# Nanobody variants against a Weissella DUF1617 family protein

Target, a DUF1617 family protein from Weissella (possibly one domain of it): MKLKNYQIYMIGNYLQSLTLPAQVSRAKSKLIAKMNDVLRDQHDDEQELLNQFNATKTDQGWDFGTVENKQAYEVELDKLKSEIVVISISEYPTLEQALKDYFKTYDGDIAPEYADVFDAFYDALEIEENEEN

Starting binder, a 123-residue nanobody (VHH): QLQLQESGPGLVKPSETLSLTCTVSGGSISNFGYTWSWIRQPPGKGLEWIGHIFVGVYTDYNPSLENRVTISVDTSKNQFSLKLSSVTAADTAVYYCARGDGTRLKDGTYDYRGQGTLVTVSS

Backbone model:
């Protein structure tokens, strides 16, 4: 699955909100574990970025010293959040297939706050790219 | 209807450990994409961020407190807890638990917060 860094949080939150058949739930758990690794790496990268911009944690938030320095940080942060990451559970081929099969015919209600996230997740699964005969 | 409720002793002796628990109802603390935070307000001062946890991913602490603070999670009870060691009168405050955005790019943004509990450090 190819996703942007900023999509990981909401996709994970969406998946956790679902009641799933046992094998699909196991597939989700493997996927969430991979997402947690990515989020840990993103957190480490963000902390390094804050250090590079000499940001100091205060009781009011992060202090960058100047508006110009904060704006420069925000530019680099946007680049970080827009990066593409690859997440795969292909080492669990039966679980991966169960996940794809479940969402191929998914007709459950999608809460408005998850609409864009569901589309991104569905497309990232690459469930079906061909016509059926 | 997510609700957060602080519980713990209102009085703690100097040099002892302040211990608080936040019980979450109407939602799971294991929900992906959120941080679970402790904040406090000393008398006559603004809010101070103590720390937060993204369950299973990371924990961050206020650098001024990080050598004395531990945040932990009990997913089976849907609770997260604060321990602040070696307290002094300066640690007297109203303590709140809160849910925040897992991005941590905009600290101080909380969509749900408990009512708060006063903890007094006094001999």
């Amino acid at each position: 699955m190819k996703l942007k860094n900023y999509q990981i949080y909401m996709i994970g939150n969406y998946l956790q909100s679902l009641t799933l058949p046992a094998q699909v739930s196991r597939a989700k758990s493997k996927l969430i574990a991979k997402m947690n690794d990515v989020l840990r790496d993103q957190h480490d990268d963000e902390q390094e970025l804050l250090n590079q911009f000499n940001a100091t944690k205060t009781d009011q938030g992060w202090d960058f010293g100047t508006v110009e320095n904060k704006q420069a940080y925000e530019v680099e942060l946007d680049k970080l959040k827009s990066e593409i990451v690859v997440i795969s559970i292909s080492e669990y081929p039966t679980l991966e297939q169960a996940l794809k099969d479940y969402f191929k015919t998914y007709d459950g209600d999608i809460a408005p706050e998850y609409a864009d996230v569901f589309d991104a997740f569905y497309d990232a699964l690459e469930i079906e790219e061909n016509e059926e005969n | 209807q997510l609700q957060l409720q602080e519980s713990g002793p209102g009085l703690v002796k100097p040099s002892e450990t302040l211990s608080l628990t936040c019980t979450v109802s109407g939602g799971s603390i294991s929900n992906f994409g959120y941080t679970w935070s402790w904040i406090r307000q000393p008398p006559g001062k603004g809010l101070e961020w103590i720390g937060h946890i993204f369950v299973g991913v990371y924990t961050d602490y206020n650098p001024s407190l990080e050598n004395r603070v531990t945040i932990s999670v009990d997913t089976s009870k849907n609770q997260f807890s604060l321990k602040l060691s070696s307290v002094t009168a300066a640690d007297t405050a109203v303590y709140y638990c809160a849910r925040g955005d897992g991005t941590r790019l905009k600290d101080g943004t909380y969509d749900y917060r408990g009512q708060g509990t006063l903890v007094t450090v006094s001999s």

The site was mostly helical. The binder's CDR1 lay against target helix residues from Ile8 to Gln16 and from Ile32 to Leu39, and CDR2 continued along that surface to His43. CDR3 reached the target's Tyr9, Leu77 and Lys81, while the framework met a target loop running from Lys57 to Phe64.

All structures and outcomes here were computed, not measured in a laboratory. Residues are numbered sequentially along each chain, not by an antibody scheme.

## CDR1, CDR2 and the target helices

Round 1 tested Y34R in CDR1, where Tyr34 had rested against the target's Asn13. Grafting it onto the starting design left the predicted grip about the same, and it was not kept. Arg34 only grazed the target's Tyr9. That tyrosine gained a hydrogen bond to the binder's Gly33 backbone but lost its contacts with the binder's Phe54 and Gly102, so gains and losses may have cancelled.

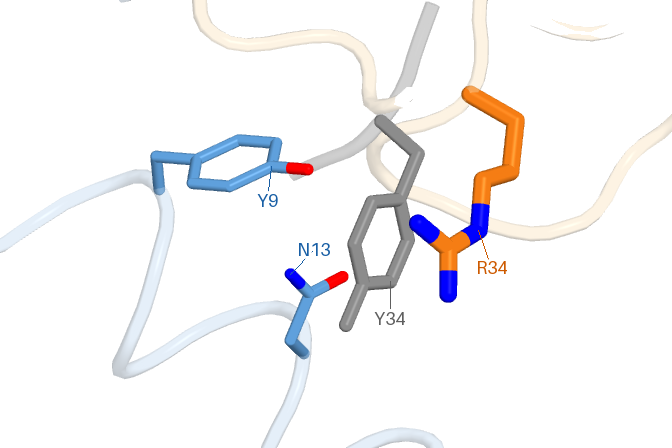
Y34R beside target Tyr9 and Asn13, with the old side chain in gray, the new one in orange and target residues in blue. Only one of the repeated predictions is pictured each time, with dashes for its possible hydrogen bonds; the text goes by what most predictions agree on, which may be fewer bonds.

Round 2 tested F32Q+Y58N. Phe32 had nestled among the target's Ile8, Tyr9, Gly12, Asn13, Gln16, Ile32, Met35 and Leu39, and Tyr58 had leaned on its His43. The binder bearing both mutations was predicted to underperform the running best. No reliable pose emerged. Trading aromatic rings for smaller polar amides probably cost packing, though neither mutation could be blamed alone.

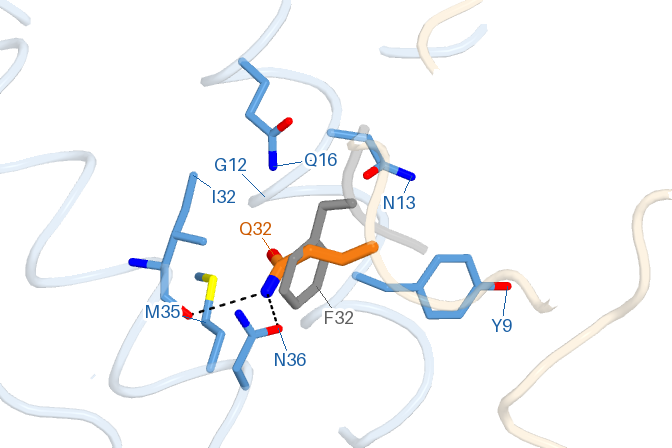
F32Q among target Tyr9, Gly12, Asn13, Gln16, Ile32, Met35 and Asn36.

Round 3 made V57G+D60N in CDR2. Val57 had contacted the target's Asn36, Leu39 and Arg40, with a backbone hydrogen bond to Arg40, and Asp60 had hydrogen-bonded to the target's His43. For this variant, the predicted affinity declined. The binder could not be placed with confidence. Glycine offers no side chain to pack and asparagine lacks aspartate's charge, so either change could have mattered.

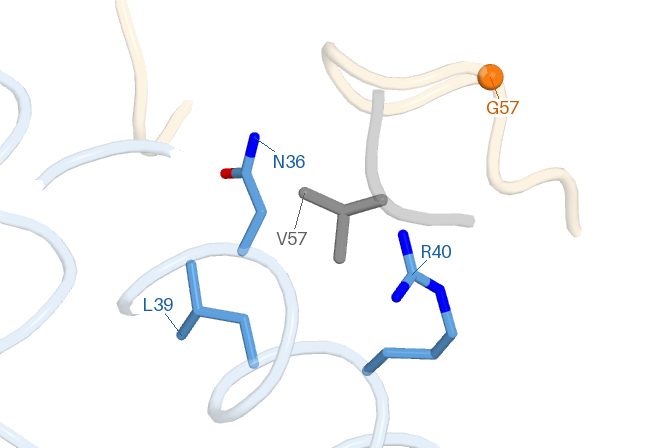
V57G laid onto the earlier design's pose, near target Asn36, Leu39 and Arg40.

Round 4 tried V57H+D60L, replacing the same valine beside the target's Leu39 and the same partner of its His43. In simulations of the complex, the variant was predicted to bind less favorably than the running best. Its pose was uncertain too. Histidine may have been too bulky or polar for the valine's place, and a leucine side chain cannot form hydrogen bonds.

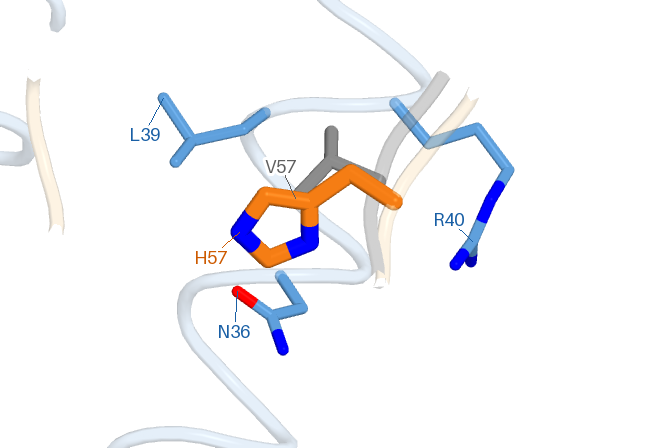
V57H laid onto the earlier design's pose, with target Asn36, Leu39 and Arg40.

## CDR3 and the other binding loops

Round 5 combined G56T+L105K. The backbone of Gly56 in CDR2 had hydrogen-bonded to the target's Arg40, and Leu105 in CDR3 had lain against its Leu77 and Lys81. With this pair, the binder was predicted to hold the target less firmly. There was no dependable structure to inspect. Threonine might have strained a backbone suited to glycine, or the new lysine might have been repelled by the target's Lys81.

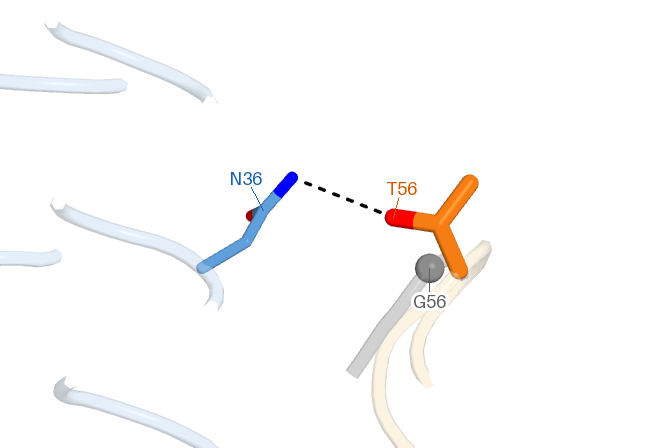
G56T next to target Asn36.

Round 6 introduced S30N+G108R. Ser30 in CDR1 had only brushed the target's Gln16, and Gly108 in CDR3 had made no consistent contact. Once the pair was introduced, the modelled interaction strengthened, and this variant became the running best.

Asn30 remained marginal, but Arg108 settled against the target's Gly61 and hydrogen-bonded to its backbone. The binder's Lys106 gained a salt bridge to the target's Glu74, while Leu105 left its earlier partners and Gly102 lost its bond to the target's Tyr9. Arginine is well suited to reaching exposed backbone carbonyls, making the new hold on the loop a plausible cause, although the two mutations were not separated.

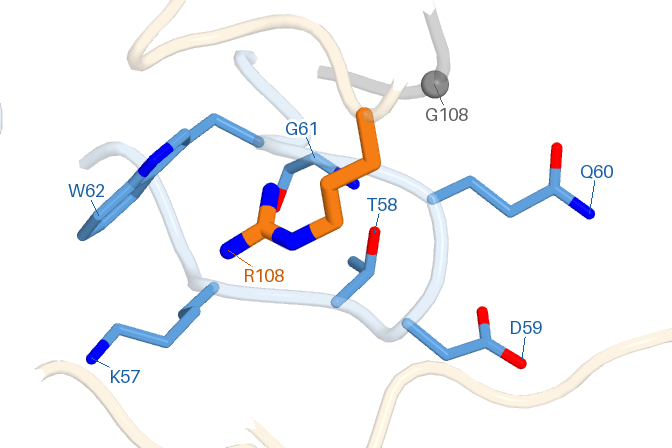
G108R against the target loop from Lys57 to Trp62.

Round 7 tested F32D+K106N. Phe32 still filled its pocket between the target helices, and Lys106 paired with the target's Glu74 while sitting near its like-charged Lys70. Grafting these mutations onto the running best greatly loosened its predicted grip. No trustworthy pose resulted. Burying a carboxylate in a largely nonpolar pocket would be costly, and losing the salt bridge may have added to the penalty.

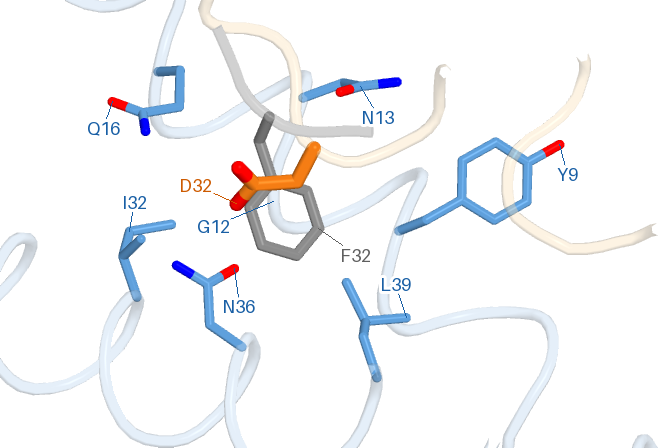
F32D among target Tyr9, Gly12, Asn13, Gln16, Ile32, Asn36 and Leu39.

Round 8 made the single mutation G102A, at a CDR3 glycine in faint contact with the target's Tyr9. The binder bearing it far outperformed the running best in the predictions and took its place.

Ala102 had no stable contact with the target, so its own contacts did not explain the result. Elsewhere, hydrogen bonds appeared from the binder's Asn30 backbone to target Gln16, its Trp49 backbone to target Asp59, and its Asp60 to target Gln47. Alanine allows fewer backbone shapes than glycine, and it may have steadied CDR3 in a way that seated the whole binder better.

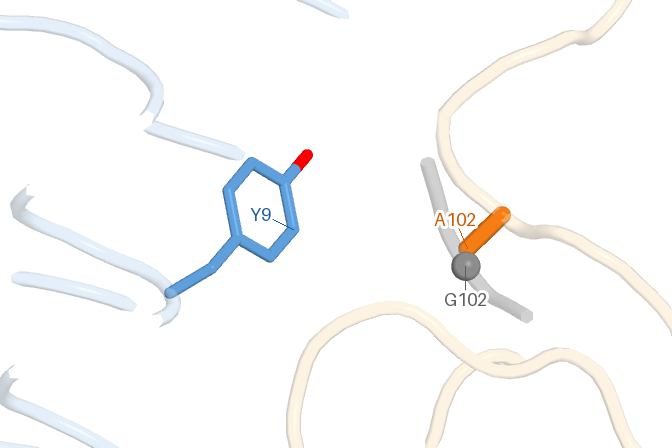
G102A near target Tyr9.

Round 9 tested K106A+D107E. By then Lys106 shared a backbone hydrogen bond with the target's Trp62 and lay along its Phe64, Lys70, Tyr73 and Glu74, keeping the salt bridge. Asp107 only skimmed the target's Gln60, Gly61 and Lys70. For this variant, the computed affinity improved, and both mutations were carried forward.

Ala106 retained the bond to target Trp62 and the contact with Phe64. Glu107 packed against the target's Lys70 and formed a salt bridge with it, despite lying near the target's acidic Glu74. Glutamate's extra reach and the removal of a positive charge beside Lys70 may have worked together.

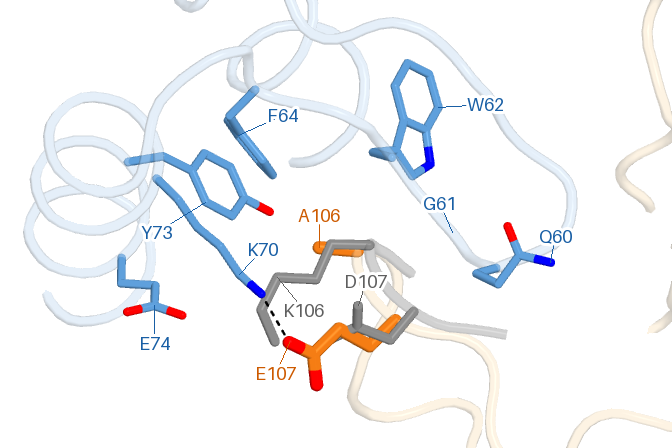
K106A+D107E with target Gln60, Gly61, Trp62, Phe64, Lys70, Tyr73 and Glu74.

## The target loop and the His43 patch

Round 10 tried F54H+R108L. Phe54 in CDR2 had touched the target's Tyr9 and Leu39. Arg108 had rested on the target's Gln60 and Gly61, bonding to the backbones of Thr58 and Gly61 through its side chain and to that of Gln60 through its own backbone. Simulations predicted that the variant would bind less favorably than the running best.

His54 kept only slight contact with the two target residues, and Leu108 stayed against the loop without any of those hydrogen bonds. The framework also lost packing against the target's Lys57 and Asp59. Weaker nonpolar contact at one position and lost polar anchoring at the other could both have contributed.

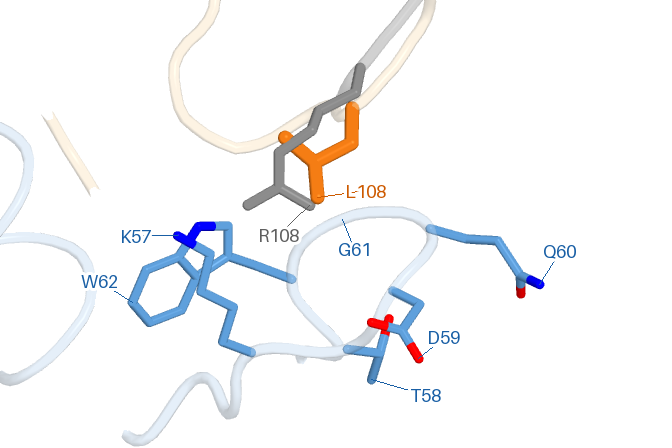
R108L beside the target loop from Lys57 to Trp62.

Round 11 made Y58P+D60S. Tyr58 had lain against the target's His43, and Asp60 had hydrogen-bonded to that histidine and to the target's Gln47. With these mutations, the binder was predicted to hold the target far less firmly. Its position on the target was unresolved. Proline removed the aromatic ring and may have distorted CDR2, while serine may have been too short to bridge both partners.

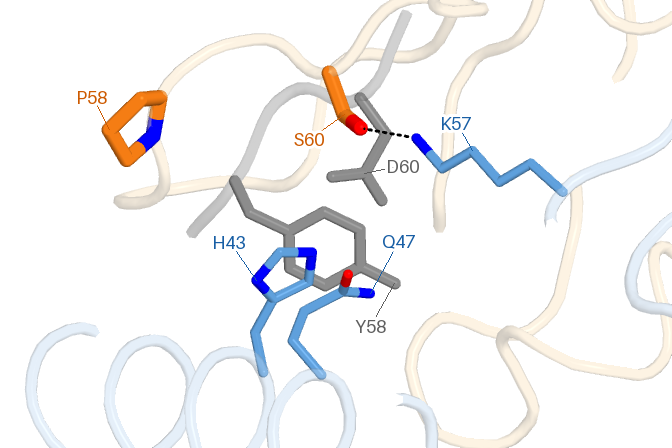
Y58P+D60S with target His43, Gln47 and Lys57.

Round 12 changed only the tyrosine that met the target's His43, through Y58Q. Once it was introduced, the modelled interaction weakened sharply.

Gln58 still touched the histidine and even hydrogen-bonded to it. However, the binder's Asp60 lost its own bond to that residue and formed a salt bridge with the target's Lys57, and Phe54 came away from the target's Leu39. The tyrosine ring probably helped organize the surrounding CDR2 contacts, a role that added polar bonds did not replace.

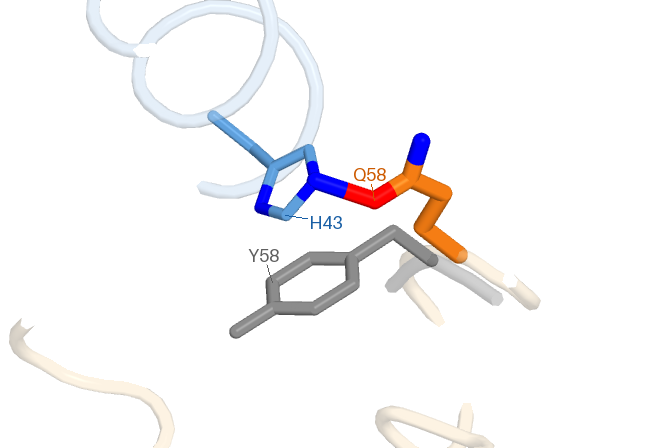
Y58Q against target His43.

Round 13 tested R108P alone, at the arginine bonded to the backbone of the target's Thr58, Gln60 and Gly61. Grafting it onto the running best loosened the predicted grip.

Pro108 kept only a contact with target Gly61, and the binder's Glu48 and Trp49 lost hold of target Asp59, although Leu105 and Ala106 gained contacts with target Trp62. Both proline and leucine had now given up the loop hydrogen bonds, suggesting that arginine's value lay in those bonds more than in packing.

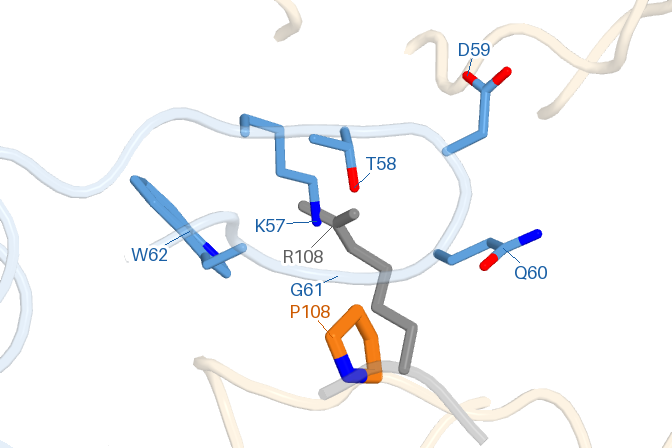
R108P beside target Lys57, Thr58, Asp59, Gln60, Gly61 and Trp62.

Round 14 made A106S, where alanine had touched the target's Phe64 and shared a backbone hydrogen bond with its Trp62. The binder bearing serine was predicted to perform much like the running best, which stayed in place. Ser106 preserved both interactions, though the binder's Glu48 lost contact with target Asp59. Either small side chain appeared adequate, probably because the hydrogen bond ran through the backbone.

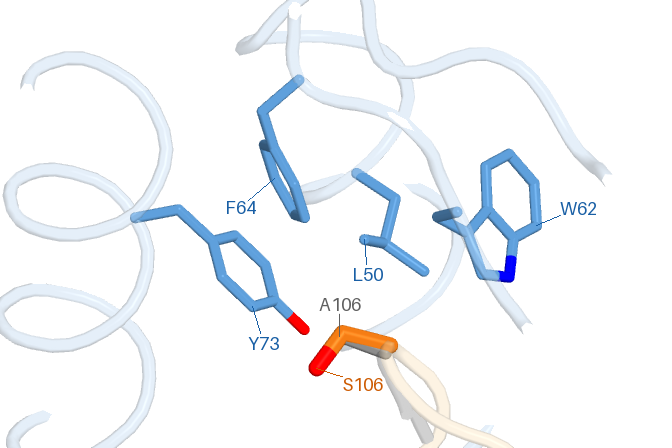
A106S with target Leu50, Trp62, Phe64 and Tyr73.

## The pocket between the helices

Round 15 tested F32I+Y58H. Phe32 had contacted the target's Ile8, Tyr9, Gly12, Gln16, Ile32, Met35 and Leu39, and Tyr58 its His43. For this variant, the predicted affinity declined.

The new isoleucine kept the backbone hydrogen bond to target Asn13 but no longer reached the target's Ile8, Gln16, Met35 or Leu39. His58 still rested on target His43. An underfilled pocket was a likely cause, but position 58 had already proved sensitive on its own and may have shared the responsibility.

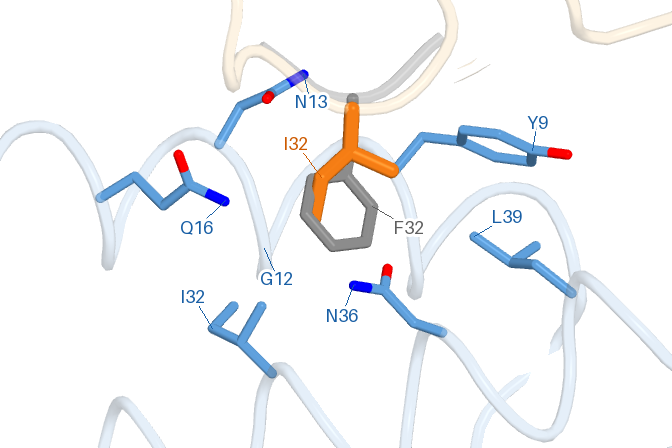
F32I among target Tyr9, Gly12, Asn13, Gln16, Ile32, Asn36 and Leu39.

## The whole interface

The best design overall came from round 9 and carried S30N+G102A+K106A+D107E+G108R. It was predicted to bind far better than the start, and its interface was modelled with confidence.

Best design: QLQLQESGPGLVKPSETLSLTCTVSGGSINNFGYTWSWIRQPPGKGLEWIGHIFVGVYTDYNPSLENRVTISVDTSKNQFSLKLSSVTAADTAVYYCARGDATRLAERTYDYRGQGTLVTVSS

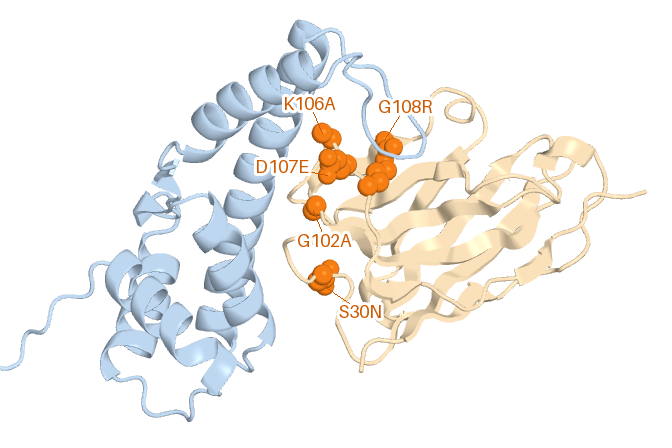
The whole final complex, with the target in pale blue, the binder in pale orange and side chains that differ from the start as orange spheres.

Along the target helices, the predictions favored aromatic and nonpolar binder residues: Phe32 in the pocket, Phe54 against target Tyr9 and Leu39, compact Val57 beside target Leu39 and Arg40, and Tyr58 on target His43. The binder's Gly56 and Asp60 added hydrogen bonds, the first to target Arg40 and the second to target His43 and Gln47. The evidence was clearest for Tyr58, since the others were changed only in pairs.

In CDR3, the predictions favored alanine over glycine at 102, a small residue at 106 whose backbone paired with target Trp62, glutamate at 107 facing target Lys70, and arginine at 108 to bond with the target loop's backbone. Leu105 ended up against the target's His43, Glu46 and Leu50.

The predictions disfavored variants with smaller, polar or charged residues at binder position 32, replacements for Tyr58 or Asp60, or a residue at 108 whose side chain could not donate hydrogen bonds.